Designing a minibinder against Lactobacillus non-heme iron-containing ferritin

The surface our binder covers is a mostly helical stretch of the non-heme iron-containing ferritin from Lactobacillus, where aromatic and aliphatic side chains lie among charges of both signs. Every structure and outcome here is a computed prediction, and none has been measured in an experiment.

Target sequence: MEYPETKEKLNELVINLLHMHMIVRRHHWYMRGSQFLKFHPYLDDLMDELDDQIDGLAERLITIDGSPVATLREVVQLNKIPGEKGSWDFTNTQRLEKIISGYRYLDKLYEEALEASDKEGDYSTNDILTGFHTDLEKRLWMLTAELGQAPDIDA

Starting binder sequence: SEYAAQHGYLERRFNALETIEQTEAFLADAKALYKELDRALMNPGLPEDLFEEVPPIIDHVVLMIQAAKALLTQLKRQ

Predicted complex (target, then binder):
Amino acid sequence: MEYPETKEKLNELVINLLHMHMIVRRHHWYMRGSQFLKFHPYLDDLMDELDDQIDGLAERLITIDGSPVATLREVVQLNKIPGEKGSWDFTNTQRLEKIISGYRYLDKLYEEALEASDKEGDYSTNDILTGFHTDLEKRLWMLTAELGQAPDIDA
Amino acid sequence: SEYAAQHGYLERRFNALETIEQTEAFLADAKALYKELDRALMNPGLPEDLFEEVPPIIDHVVLMIQAAKALLTQLKRQ
Repeated sequence: MEYPETKEKLNELVINLLHMHMIVRRHHWYMRGSQFLKFHPYLDDLMDELDDQIDGLAERLITIDGSPVATLREVVQLNKIPGEKGSWDFTNTQRLEKIISGYRYLDKLYEEALEASDKEGDYSTNDILTGFHTDLEKRLWMLTAELGQAPDIDA
Repeated sequence: SEYAAQHGYLERRFNALETIEQTEAFLADAKALYKELDRALMNPGLPEDLFEEVPPIIDHVVLMIQAAKALLTQLKRQ
């Protein structure tokens, strides 16, 4: 099997990106209050970017003979990715902090996938991951700056 | 409910997807349902029982959309 560790990390990313998309969608639906007009459409932008990453990584998996279709069909059949429970009670600051936390986890998964693809010599996957990883870290910077916090990208 | 019926129909189609044409038609219809459900959740007049029913449905529709997008890419590369 060519690139076995890279394939494993790409599958892990696809599933967790999909989970993060579901989290953002919950906050988008339940968001109320201060700065709603600014943050609500911003969450749409986040969902679009997560979709682009899911699509690009699934396409790459197919290209290198991975099995994203089988993985995603199983998730659909079992409803295996738990939905984030919606809550009216979170402030918009709390919602953004939860999104930042999820993005920090994704950042760590991207770093693991970059390491795997570099180790296995999958340079094309590494290049794709670098682009998406850069986009994600820019969003982390923007999200933390919006809250008046340091990005802590290297933490 | 009407949303539950639409969801059930989409789910049966998802489980039977085989061709590019079927998958493209499914995606168009699934995305349309997603938009309808999303708009319903933003409507202050939505009955409480539907407000509780819709989020699990739209979650599953999103999962089906992502799986079907991957399937479409795979079918086009055959």

The binder has 78 residues and meets the target mainly through helix 3, with further contacts from helices 1 and 2. Each round makes a mutation in the template, meaning the best design so far.

1. What does I58F do, putting an aromatic ring in place of a branched side chain in binder helix 3? Result: Predicted binding is about the same, and the template stays. Isoleucine rests against target W29, while phenylalanine reaches target R25 as well. That arginine changes partners, engaging binder Y34 and D38 instead of D59 and V62, and binder Q66 loses its hydrogen bond to target D51. The gains and losses may simply cancel.

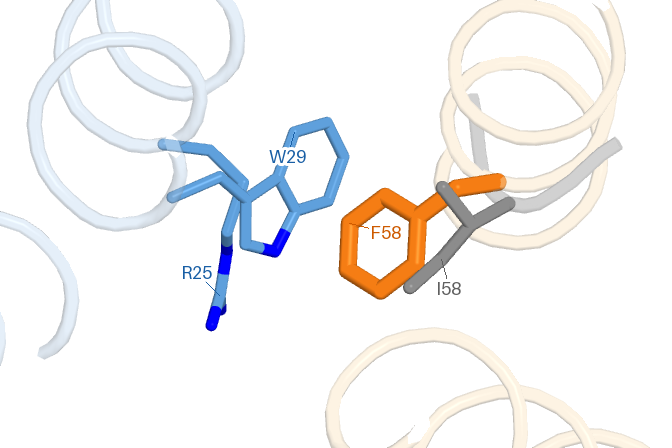
I58F beside target R25 and W29, with the old side chain gray, the new one orange and target residues blue. Here and below, any dashes link polar atoms that lie close in one sampled model; the text follows the consensus of the predictions, so the two can differ.

2. What about P55Q, which exchanges a rigid proline in helix 3 for a flexible amide? Result: The variant is a better predicted binder and becomes the template. Proline contacts only target W29. Glutamine keeps that contact and also lies against target Y30, forming a hydrogen bond with it, while binder L63 picks up target V76. A longer side chain with a polar tip plausibly suits aromatic neighbours that offer both flat surfaces and hydrogen-bonding groups.

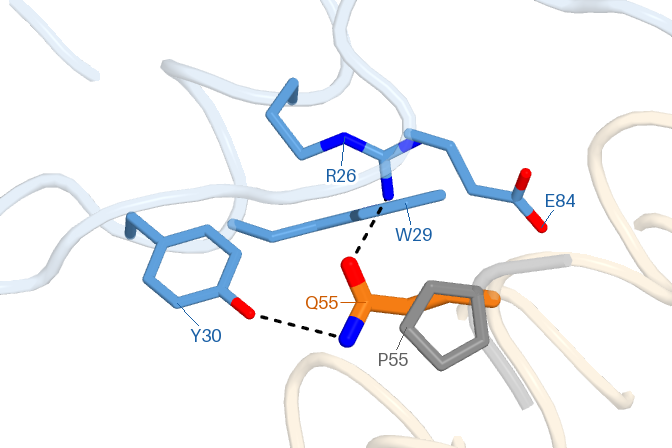
P55Q with target R26, W29, Y30 and E84.

3. How does M42Q fare, placing that same amide in helix 2? Result: Predicted binding is far weaker, so methionine stays. Methionine touches target W29 and H40, whereas glutamine retains only W29, and the binder sits differently on the target. The side chains are similar in length, which suggests that methionine's nonpolar character helps hold this end in place.

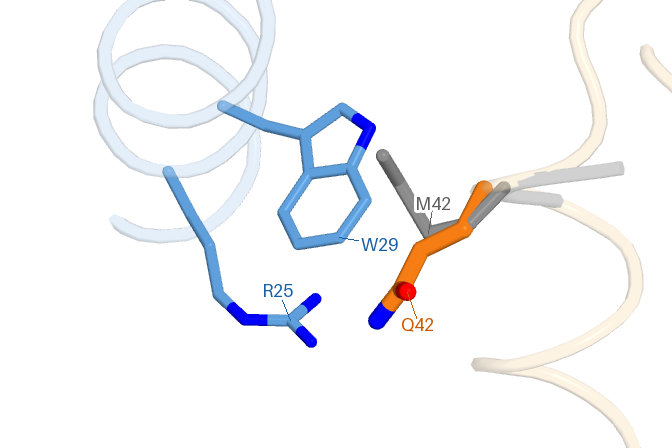
M42Q near target R25 and W29, with the old binder laid onto the new pose.

4. What follows from L71P, a leucine-to-proline mutation late in helix 3? Result: It underperforms badly in silico and is dropped. Proline still touches target V69, as leucine does, but binder Q74 loses V69. Farther away, binder Q55 loses its hydrogen bond to target Y30, and binder D59 its salt bridge to target R25, though binder Y34 and Q66 gain contacts. Proline cannot donate a backbone hydrogen bond, so it probably distorts the main binding helix.

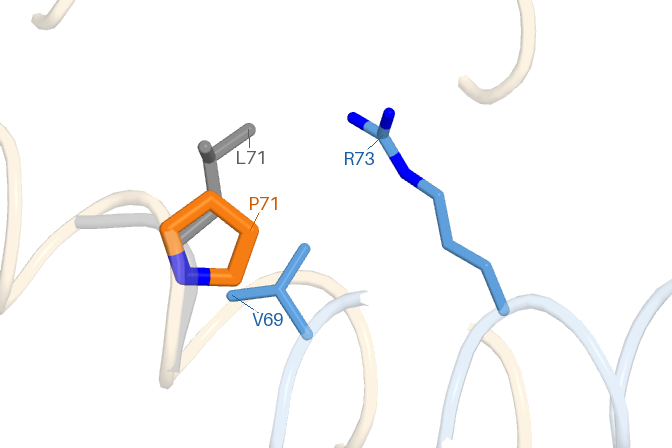
L71P beside target V69 and R73.

5. Suppose D38M replaces an acid in helix 2 with a longer, nonpolar side chain: what then? Result: The mutation is predicted to be very harmful, and the template is unchanged. Aspartate only grazes target W29, yet the methionine variant cannot be placed reliably on the target. So faint a contact does not explain so large a loss.

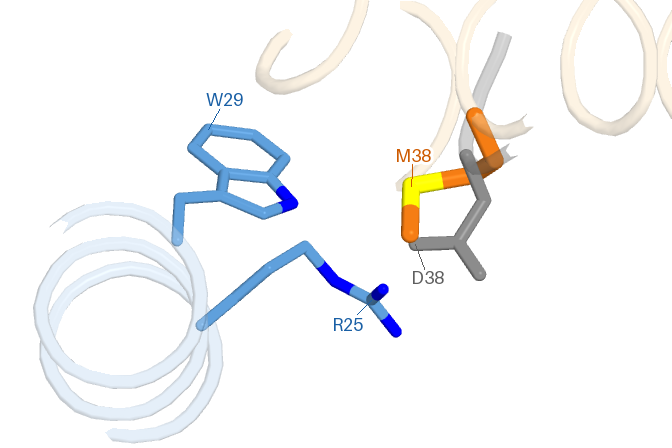
D38M with target R25 and W29.

6. What comes of A67L, which enlarges a small side chain in helix 3? Result: This is a poorer predicted binder, so alanine remains. Alanine sits against target L72, and leucine extends to target R73 too. However, binder F14 loses target V76, and binder H60 loses both its hydrogen bond to the V76 backbone and its contact with target N79. The added bulk may prop the neighbouring surfaces apart.

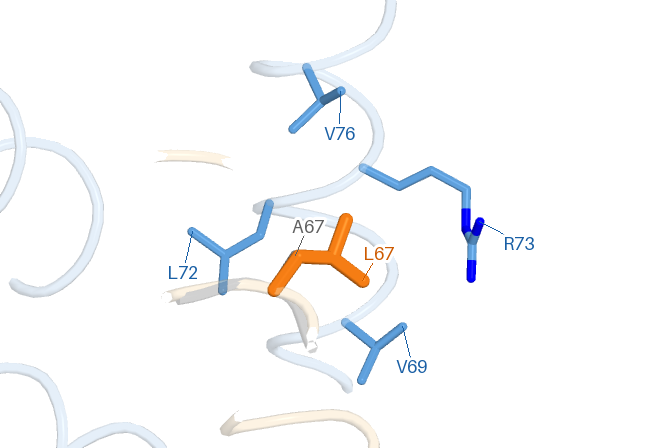
A67L among target V69, L72, R73 and V76.

7. Does K69R, an exchange of positive side chains in helix 3, change anything? Result: It is predicted to be harmless but no real help, and lysine is kept. Either residue forms a salt bridge with target D55, so the charge seems to matter more than the group carrying it. New contacts from binder M42 to target F36 and binder Q66 to target L18 bring no clear benefit.

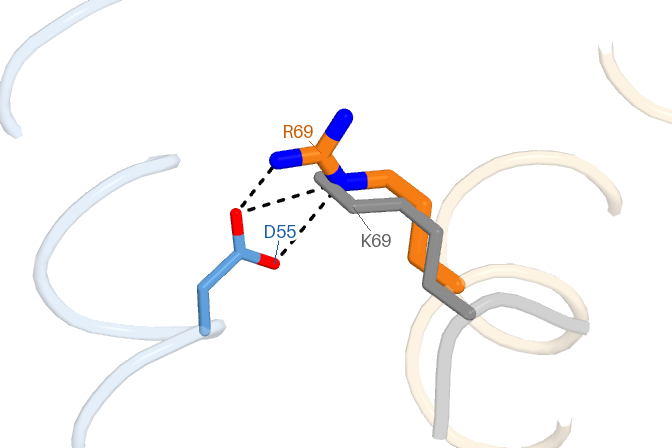
K69R next to target D55.

8. How about L63F, trading leucine for an aromatic ring midway along helix 3? Result: Predicted binding is much weaker, and the template stands. Leucine nestles among target L18, M22, V75, V76 and I81. Phenylalanine gives up M22 and I81 while adding target N79, and binder Q55 no longer lies against target W29 and Y30. Both side chains are hydrophobic, so the likely problem is the size and shape of the ring.

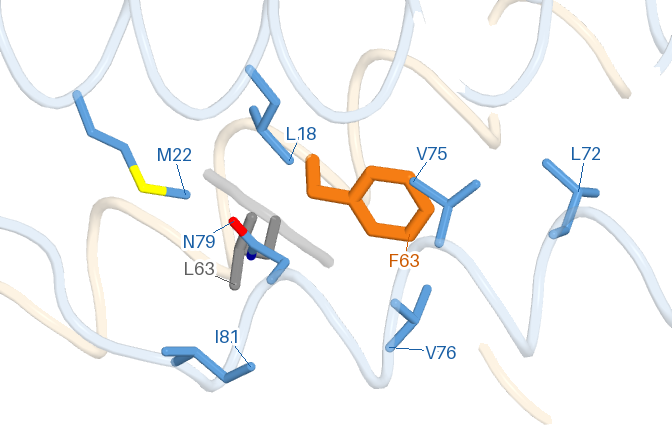
L63F with target L18, M22, L72, V75, V76, N79 and I81.

9. And what happens with V62Y, which puts an aromatic ring one position earlier? Result: The variant outperforms the template in silico by a wide margin and replaces it. Valine only brushes target L18, H21, M22 and R25. Tyrosine settles against target L18, H21 and D51 and forms hydrogen bonds to H21 and D51. Nearby, binder Y34 gains a hydrogen bond to target R25, binder Q66 trades target D51 for L18, and binder L63 loses target V76. Tyrosine appears to fill space that valine leaves open, with polar partners within reach of its hydroxyl.

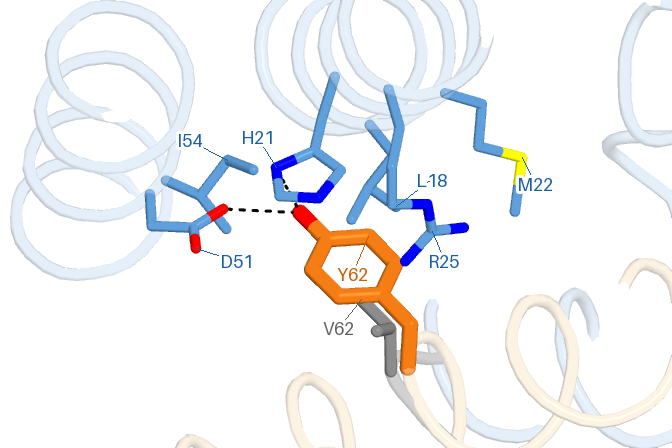
V62Y among target L18, H21, M22, R25, D51 and I54.

10. What is the effect of Q66H, a histidine one turn farther along helix 3? Result: Predicted binding hardly moves, so glutamine stays. Histidine keeps glutamine's contact with target L18, adds target D51 and I54, and forms a hydrogen bond to target D55. The contacts alone do not explain why these additions yield no gain.

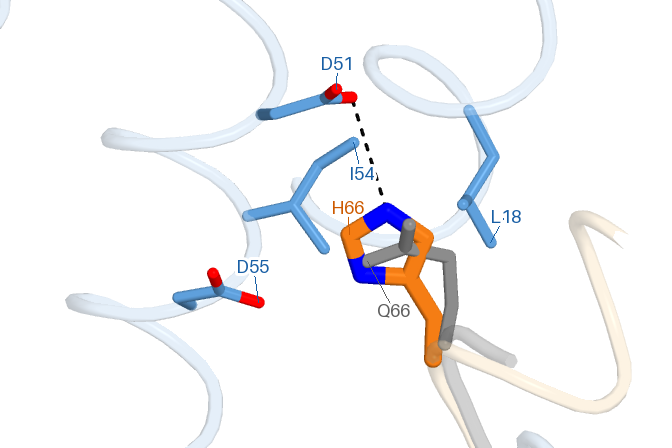
Q66H with target L18, D51, I54 and D55.

11. Where does L63K lead, bringing a positive charge to the middle of helix 3? Result: It gives a far poorer predicted binder and is discarded. In the template, leucine meets target L18, M22 and V75, but with lysine no dependable binding arrangement emerges. Burying a charge among nonpolar groups is generally costly. Taken with L63F, this suggests that the site needs both hydrophobicity and a suitable shape.

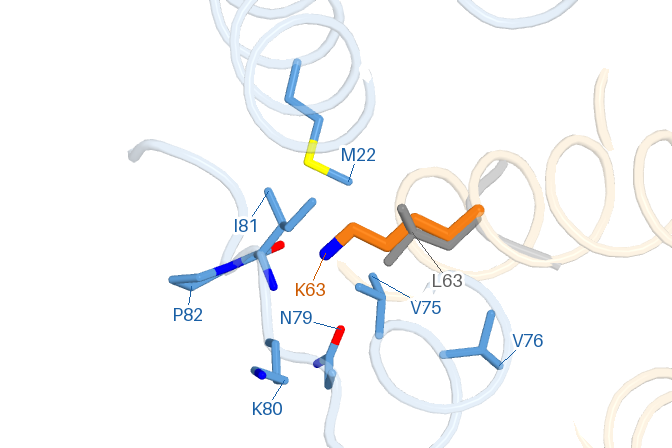
L63K laid onto the earlier design's pose, with target M22, V75, V76, N79, K80, I81 and P82.

12. What if T73V swaps a hydroxyl for a methyl group near the end of helix 3? Result: The variant performs about level with the template in silico and is not adopted. Threonine and valine have similar shapes, and each leans on target I62. The hydroxyl appears to contribute little.

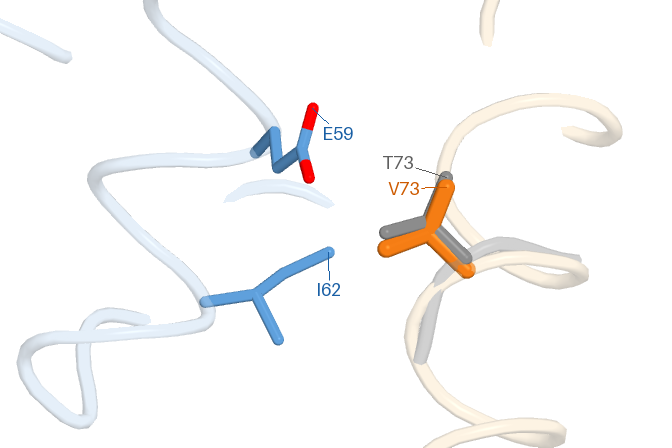
T73V beside target E59 and I62.

13. And T73N, which puts a polar amide at the same position? Result: Predicted binding is again essentially unchanged, and threonine remains. Asparagine also touches target I62. Binder E48 gains a hydrogen bond to target W88 and binder Y62 reaches target M22, while binder Y34 loses its bond to target R25. The position seems to accept small side chains, polar or not.

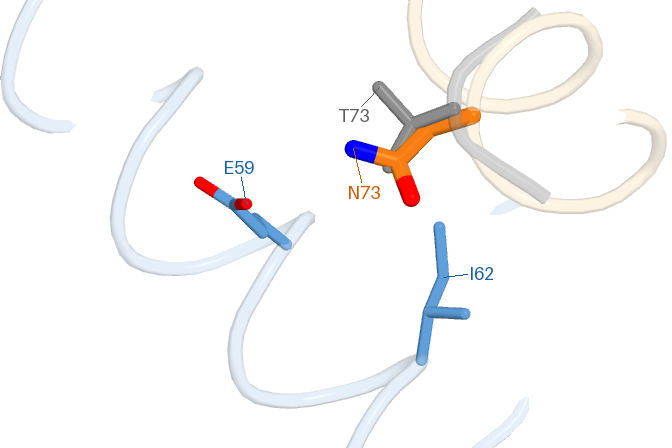
T73N with target E59 and I62.

14. How does the design respond to L41E, which turns a leucine in helix 2 into an acid? Result: The mutation is predicted to be harmful, so leucine is retained. Glutamate still lies against target W29, but binder M42 loses target H40 and binder Y62 no longer nestles against target D51. New contacts from binder Q55 to target R26 and binder I58 to target R25 do not compensate. A carboxylate is probably a less suitable cover for the tryptophan ring than a hydrocarbon.

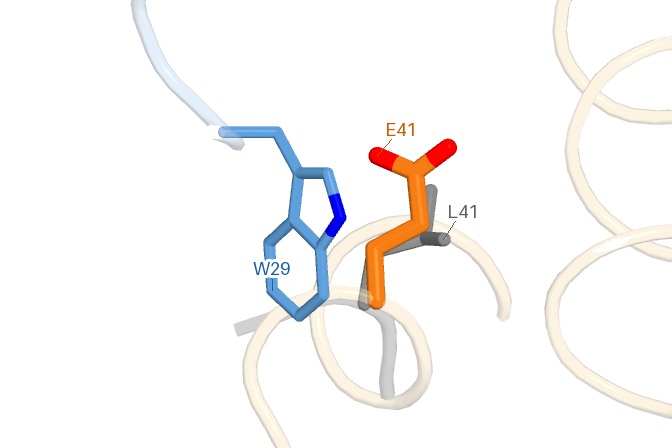
L41E next to target W29.

15. What should we expect from R77K, arginine to lysine at the tip of helix 3? Result: Predicted binding is much the same, and the template keeps arginine. Arginine makes a salt bridge with target E59 and a hydrogen bond to target T63, whereas lysine merely skims target I62 and T63. Binder L63 meanwhile gains target I81. The lost polar links may be worth little at the rim, where water competes for them.

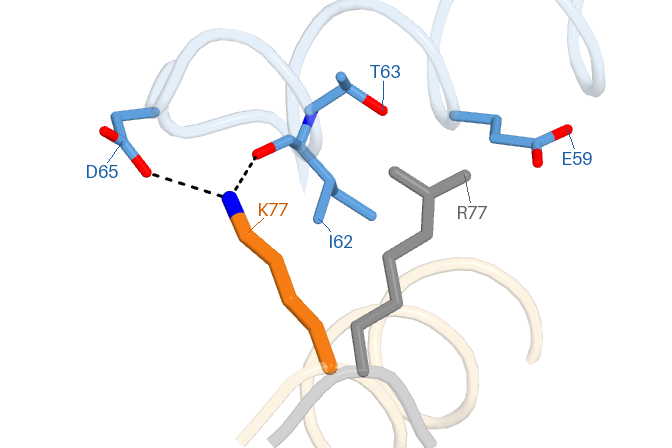
R77K with target E59, I62, T63 and D65.

16. What does Y34D do, replacing an aromatic side chain in helix 2 with a short acid? Result: Predicted binding is stronger, and the variant becomes the template. Tyrosine's hydrogen bond to target R25 gives way to a salt bridge. Binder D38 and Q55 gain hydrogen bonds to target W29 and R26, respectively, and binder I58 meets target R25. Pairing the arginine with a negative charge plausibly steadies this whole region.

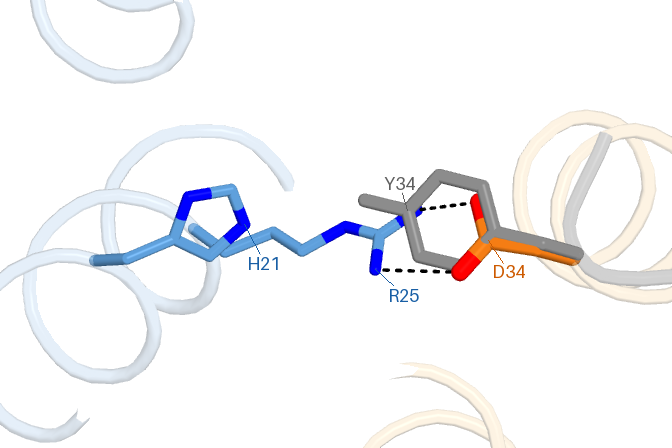
Y34D beside target H21 and R25.

The best design overall carries P55Q, V62Y and Y34D. It is a far better predicted binder than the starting design, and its interface is modelled with confidence.

Final binder sequence: SEYAAQHGYLERRFNALETIEQTEAFLADAKALDKELDRALMNPGLPEDLFEEVQPIIDHVYLMIQAAKALLTQLKRQ

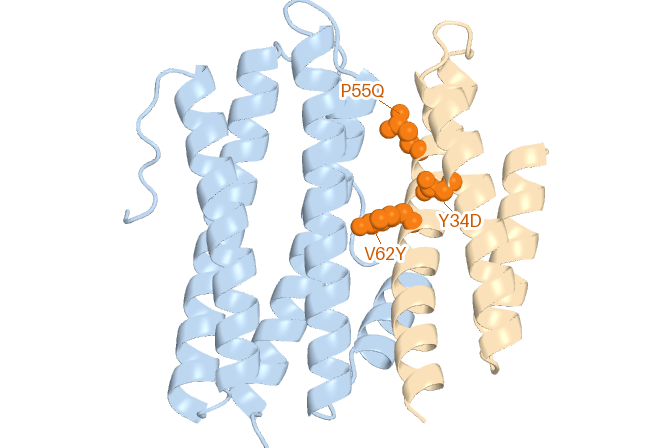
The whole final complex, with the target pale blue, the binder pale orange and the side chains changed by Y34D, P55Q and V62Y as orange spheres.

So what does this target want from a binder? At the centre, the predictions favor a tyrosine at binder position 62, reaching target H21 and D51, beside a leucine at 63 that fits the nonpolar patch around target L18 and V75. Around target W29, they favor nonpolar side chains at binder 41 and 42, plus a glutamine at 55 that can hydrogen-bond to target Y30. They also favor aspartates at binder 34 and 38, both paired with target R25 in the final model.

Binder positions 58, 66, 69, 73 and 77 tolerate the substitutions tried, without clear gain. The predictions argue against an aromatic ring or a positive charge at binder 63, extra bulk at 67, proline at 71, polar replacements at 41 and 42, and methionine in place of the acid at 38.